Editing a nanobody against a DUF7674 protein

The target is a DUF7674 domain-containing protein from Paenibacillaceae: MDYEELINYLLIQFPSLKEEYLENEHMHGLPHCVYETILVPEIEVWCKTKNDNNLVKLSDFLEELLLSDDSKIKEVVNVSVLEPIVLGSKDIIPYLSRHLHEVSQQELDYWQKRYSINDN

The starting nanobody, numbered sequentially along its chain, is: QVQLQESGGGLVQAGGSLRLSCAASGTIDSIVYSGWYRQAPGKEREFVAAILRSGITDYADSVKGRFTISRDNAKNTVYLQMNSLKPEDTAVYYCAVLVRVPGVRFGKIYWGQGTQVTVSS

Predicted structure:
């Protein structure tokens, strides 16, 4: 799986996102933008509504991406999914963490520590 | 509300360089990314370059290695340095910013008025 396939991969895993993606042409071909503006709000909704089926799919999906040999794929997950959650959606983190696999949780922990160090 | 002011376009010979500027004002705290798009006569608008709030950059294949996007956070200004210009780069260049809006799933995109770039052979 390549960086250029990240948008297609997302839409295959979560087909309900496809119609709005196609209607927002300014995002076409921009994986960072799509993940931060489409996927992150859905994660927030799934956590708030306790949609465990989608959160299980999400956790498997994120772990697969973070195990990729392609550093650009790992960068999208870290910078355009996990970091935005830590910066703007801290209230969902306890529920999200119940579902995350080992590598995803390690990366989320990194971002939480990075933005909490200044509180010491 | 975000207002964008572009500058730096003009006429240049093939092989030359131009630097575009886009100054943003208004409610700019929620910008997810800033970028440049272009539209040639008779063609659809196409992506050129973007810079994310994190500093990560992305480019269309047709401009990689020739164009560089950068940002001055103190001035809220995004730049597009265009080197090795070709006649096919002739277009109106638009600055765009994507702002995350609570309750709006894809955020909101704001567009500048456009600046003409003309590359003569």
């Amino acid at each position: 799986m390549d960086y250029e396939e990240l948008i297609n991969y997302l839409l295959i895993q979560f087909p309900s996102l496809k119609e709005e993606y196609l209607e927002n042409e300014h995002m076409h071909g921009l994986p960072h933008c799509v993940y931060e503006t489409i996927l992150v709000p859905e994660i927030e909704v799934w956590c708030k509504t306790k949609n465990d089926n989608n959160l299980v799919k999400l956790s498997d999906f994120l772990e697969e991406l973070l195990l990729s040999d392609d550093s650009k794929i790992k960068e999208v997950v870290n910078v355009s999914v996990l970091e935005p959650i830590v910066l703007g959606s801290k209230d969902i983190i306890p529920y999200l963490s119940r579902h995350l696999h080992e590598v995803s949780q390690q990366e989320l922990d990194y971002w939480q520590k990075r933005y909490s160090i200044n509180d010491n | 509300q975000v207002q964008l002011q572009e500058s730096g376009g003009g006429l240049v010979q093939a092989g030359g360089s131009l630097r575009l500027s886009c100054a943003a004002s208004g409610t700019i705290d929620s910008i997810v990314y800033s970028g440049w798009y272009r539209q040639a006569p008779g063609k659809e608008r196409e992506f050129v370059a973007a810079i994310l709030r994190s500093g990560i950059t992305d480019y269309a294949d047709s401009v990689k290695g020739r164009f560089t996007i950068s940002r001055d956070n103190a001035k809220n200004t995004v730049y597009l340095q265009m080197n090795s210009l070709k006649p096919e780069d002739t277009a109106v260049y638009y600055c765009a910013v994507l702002v995350r809006v609570p309750g709006v799933r894809f955020g909101k995109i704001y567009w500048g008025q456009g600046t003409q770039v003309t590359v003569s052979s």

All structures and effects here are computational, so a prediction, not an assay, decides each outcome.

In which direction does I56A push predicted binding? Sharply downward. In the starting design, our parent sequence for now, I56 in CDR2 rests against target H32, E75 and V79. With alanine, the binder has no reliable placement, probably because a lone methyl group cannot fill that space.

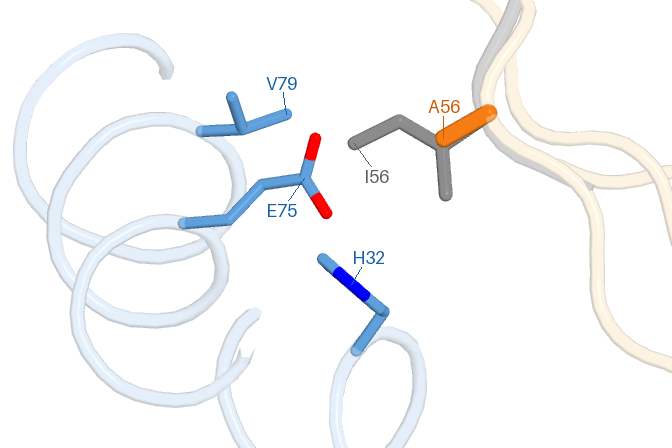
I56A is overlaid on the parent pose by target H32, E75 and V79, with the old side chain gray, the new one orange and target residues blue. These views use one predicted model apiece and draw its polar contacts as dashes; the description keeps to bonds found in a majority of the models.

How do R100L and F106L together alter the modelled interaction? It is greatly diminished. In the parent's CDR3, R100 forms a salt bridge with target E44, and F106 lies against target E20, N24, M27 and I38. Leucine supplies neither the charge nor the ring, and no convincing complex emerges. Either loss could be responsible.

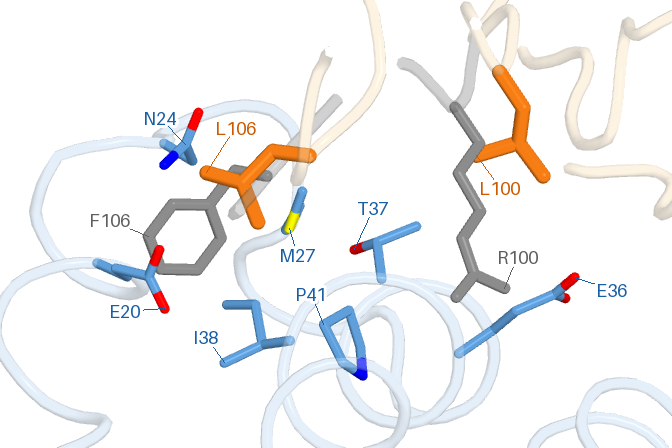
R100L and F106L are shown with target E20, N24, M27 and I38.

Is predicted binding preserved, improved or reduced following R53L? Greatly reduced. R53 in CDR2 pairs its positive charge with target E36 and E83, whereas the leucine variant finds no dependable pose. This acidic patch seems poorly served by a plain hydrocarbon.

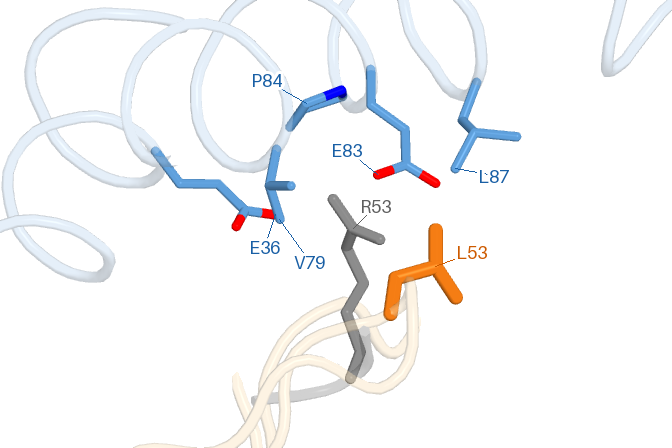
R53L is shown with target E36, V79, E83, P84 and L87.

Would you expect V32Y with R105Y to move computed affinity up or down? Down. V32 in CDR1 touches target E36 and T37, while R105 in CDR3 forms salt bridges with target E20 and E42. With two tyrosines, the pose becomes uncertain. Crowding at the first site and lost charge at the second are both plausible causes.

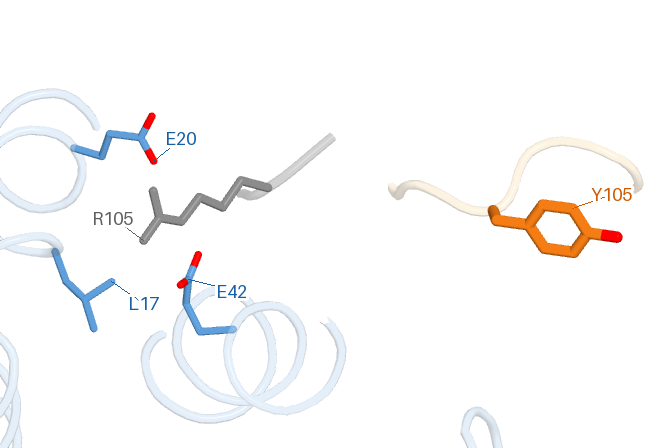
R105Y is overlaid on the parent pose by target L17, E20 and E42.

Would I56L make the nanobody a worse or a better predicted binder? Worse. The fit of binder I56 against target H32, E75 and V79 again gives way to an unreliable pose, though the setback is smaller than with alanine. Leucine matches isoleucine in size but branches farther from the backbone, suggesting that shape matters here as well as bulk.

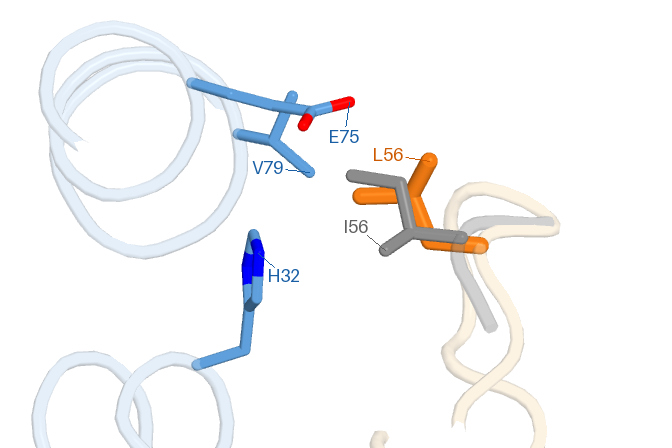
I56L is shown with target H32, E75 and V79.

Which is predicted to bind more tightly, the F106M variant or the parent sequence? Neither; they look about equivalent, and the parent stays. Methionine keeps the phenylalanine's contacts with target E20 and N24 but lets go of M27 and I38. Its flexible, nonpolar chain appears to be an adequate stand-in.

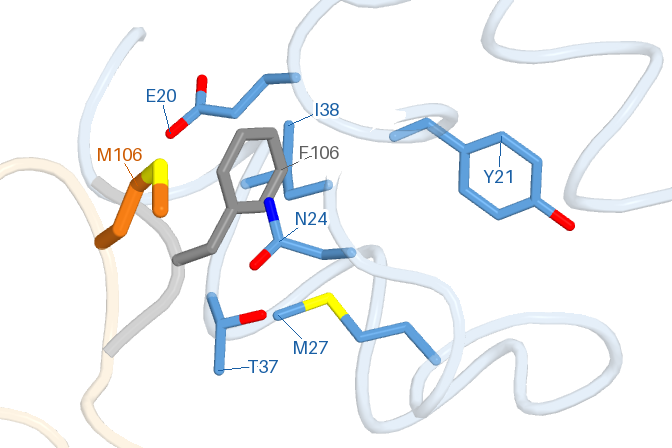
F106M is shown with target E20, N24, M27 and I38.

Which way does F106Y push predicted binding? Sharply upward, and the edit joins the parent sequence. The ring still meets target E20 and I38, but trades N24 and M27 for P41 and E42, and the tyrosine hydrogen-bonds to that E42. A hydroxyl is a natural partner for a carboxylate, which may explain the gain.

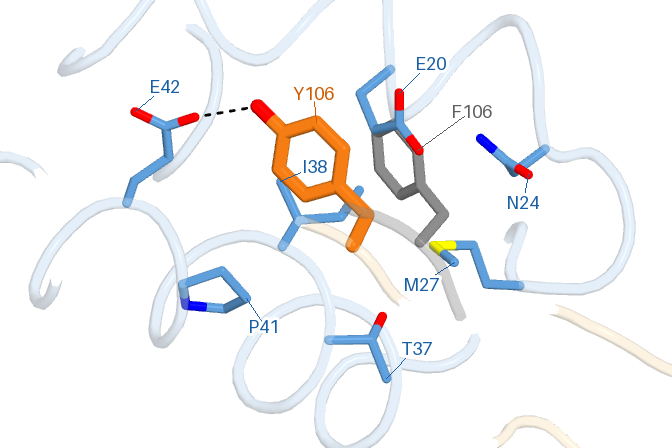
F106Y is shown with target E20, I38, P41 and E42.

What do R100F and Y106N together do to the modelled interaction? They greatly diminish it. Phenylalanine cannot reproduce the salt bridge from binder R100 to target E44, and asparagine is much smaller than the tyrosine spanning target E20, I38, P41 and E42. No trustworthy pose remains, and the two effects cannot be separated.

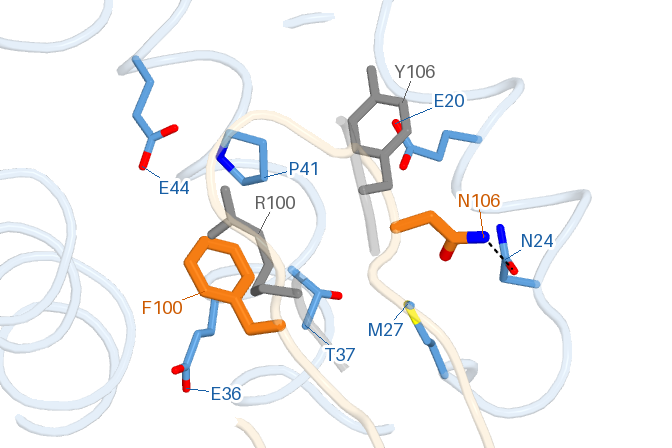
R100F and Y106N are shown with target E20, T37, P41 and E44.

Does I109V preserve, improve or reduce predicted binding? It roughly preserves it, and the parent sequence keeps isoleucine. Both side chains at this CDR3 position lean on target H26, so the extra carbon seems dispensable.

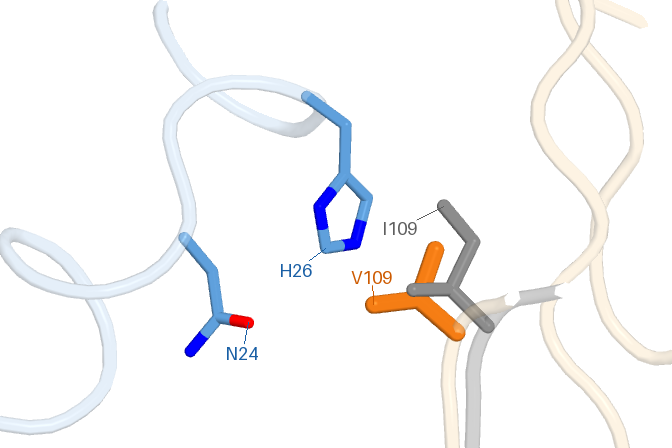
I109V is shown with target N24 and H26.

Do you think Y106R with I109L pushes computed affinity up or down? Neither direction, it seems, and neither edit is kept. The binder adopts a different pose. Its R106 leaves target E20, I38 and E42 to lie along E36, V40 and P41 and form a salt bridge with E44. Its L109 retains target H26 and adds M27, L30 and C33. The new contacts may simply offset those given up.

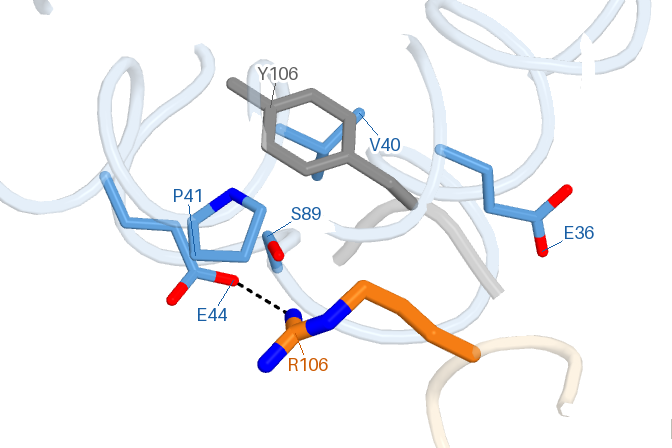
Y106R is shown with target E36, V40, P41 and E44, with the parent overlaid on the variant's pose.

Would R53L with R105H make predicted binding worse or better? Far worse. In the current parent, R53 pairs with target E36 and E83 and hydrogen-bonds to the V79 backbone, while binder R105 pairs with target E42 and touches V45. The variant cannot be placed with confidence. R53L was already damaging alone, so the cost of the mostly neutral histidine is unclear.

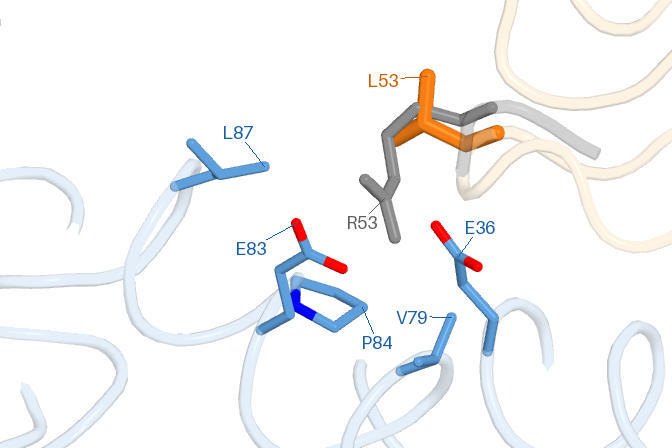
R53L is overlaid on the parent pose by target E36, V79 and E83.

Between the D58E variant and the parent sequence, which is expected to bind more tightly? The variant, which becomes the new parent. Aspartate at this CDR2 position touches target L30. Glutamate keeps that contact and adds a hydrogen bond to target Y3. Since the charge is unchanged, the longer reach is the likely benefit.

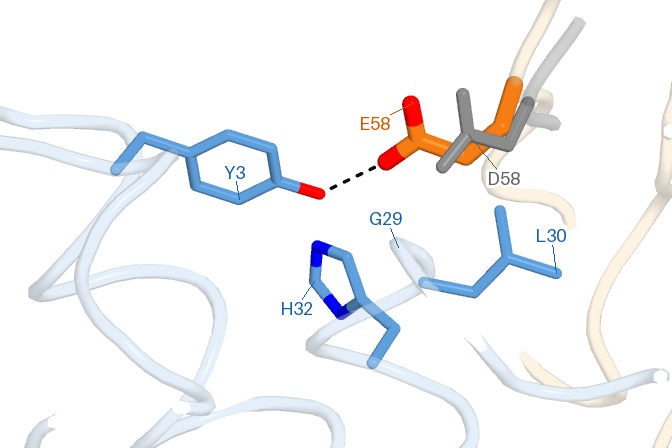
D58E is shown with target Y3, G29, L30 and H32.

In which direction do L52N and G107A together move predicted binding? Upward, and both are carried forward. L52 in CDR2 sat against target H32 and C33, whereas asparagine only grazes H32, V79 and S80. In CDR3, alanine meets target T37, where glycine had no consistent partner. Elsewhere, binder L98 gains target M27, binder P102 gains target G88, and the binder's G103 backbone hydrogen-bonds to target E44. Meanwhile, binder V32, Y33 and Y106 lose touch with target T37, H26 and I38, respectively. Alanine may steady the loop, but neither edit can be credited alone.

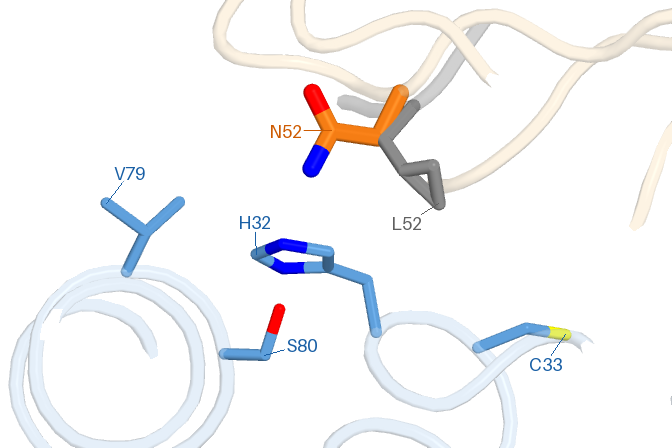
L52N is shown with target H32, C33, V79 and S80.

How does R105E alter the modelled interaction? It is greatly diminished. The salt bridge to target E42 is replaced by two negative charges close together, which presumably repel. The disturbance extends along CDR3, where L98, P102 and G103 lose their respective contacts with target T37, G88 and E44.

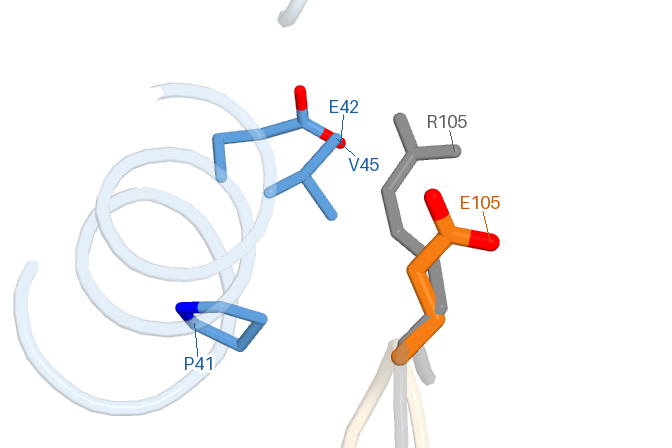
R105E is shown with target P41, E42 and V45.

Is predicted binding preserved, improved or reduced after V32R and R105S? Greatly reduced. The compact valine beside target E36 becomes a long arginine, serine cannot form the salt bridge to target E42, and no credible pose results. A positive charge near another acidic residue apparently does not make up for the one removed, although either edit could be at fault.

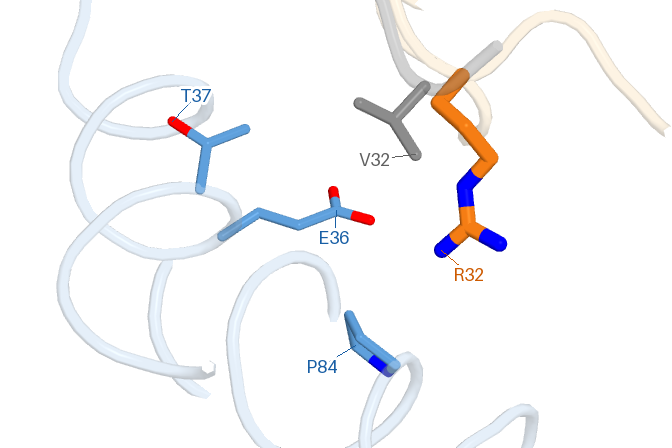
V32R is overlaid on the parent pose by target E36, T37 and P84.

In your view, does L98M send computed affinity up or down? Neither, it seems, so the parent sequence keeps this CDR3 leucine. Methionine retains target M27 and T37 and adds H26, while binder R53 regains its salt bridge to target E83 and its hydrogen bond to the target's V79 backbone. The contacts do not explain why no gain follows.

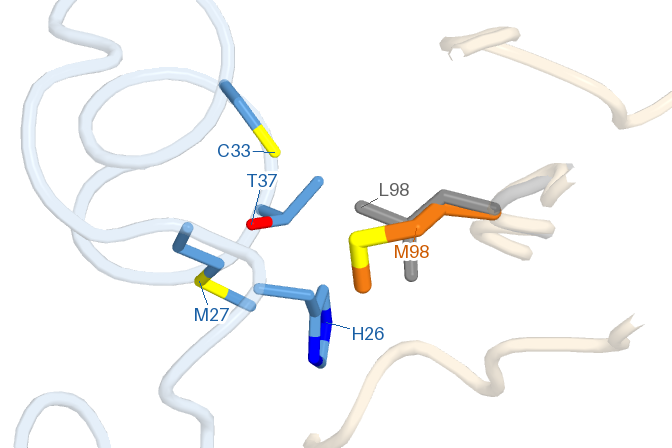
L98M is shown with target H26, M27, C33 and T37.

Would Y33Q with E58D make this a worse or a better predicted binder? Worse. Glutamine in CDR1 still touches target C33, as tyrosine did. The shorter aspartate keeps target L30 but loses both packing and hydrogen bonding with Y3, and the binder's framework W111 parts from target H26. This agrees with the earlier benefit of D58E, though Y33Q may contribute.

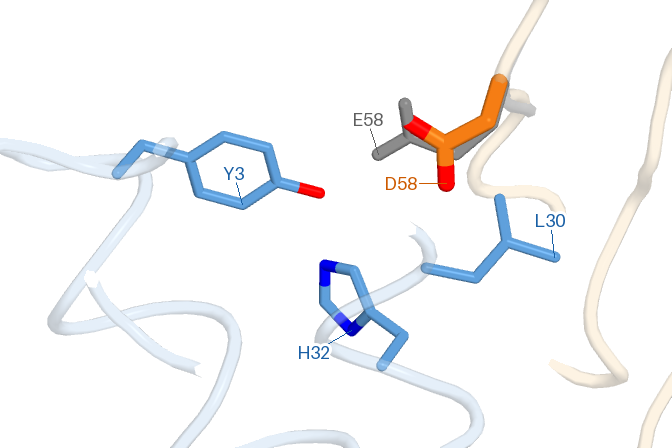
E58D is shown with target Y3, L30 and H32.

The best design overall carries L52N, D58E, F106Y and G107A and is predicted to bind far better than the start: QVQLQESGGGLVQAGGSLRLSCAASGTIDSIVYSGWYRQAPGKEREFVAAINRSGITEYADSVKGRFTISRDNAKNTVYLQMNSLKPEDTAVYYCAVLVRVPGVRYAKIYWGQGTQVTVSS

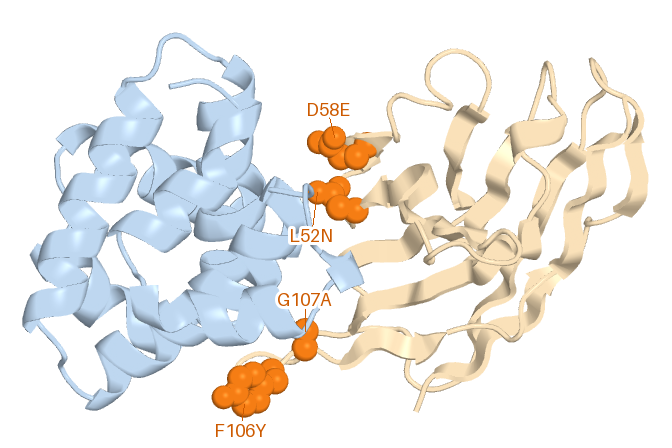
The final complex has the target in pale blue, the binder in pale orange and the side chains that differ from the start as orange spheres.

Against this target, the predictions favor arginines at binder positions 53, 100 and 105, facing target E36, E44 and E42, respectively. Single edits support this at 53 and 105, while 100 was only changed in pairs. They also favor isoleucine at binder position 56 against target H32, E75 and V79, and glutamate at binder position 58 to reach target Y3. Tyrosine is preferred to phenylalanine at binder position 106, although its only steady partner in the final model is target E20. Binder N52 and A107 are favored as a pair. The framework's Y37 and F47, never edited, rest on target H26 and L30.

Conservative nonpolar swaps at binder positions 98 and 109 appear tolerated. The predictions argue against shrinking or reshaping binder I56, stripping the charge from those arginines and placing an acidic side chain opposite target E42.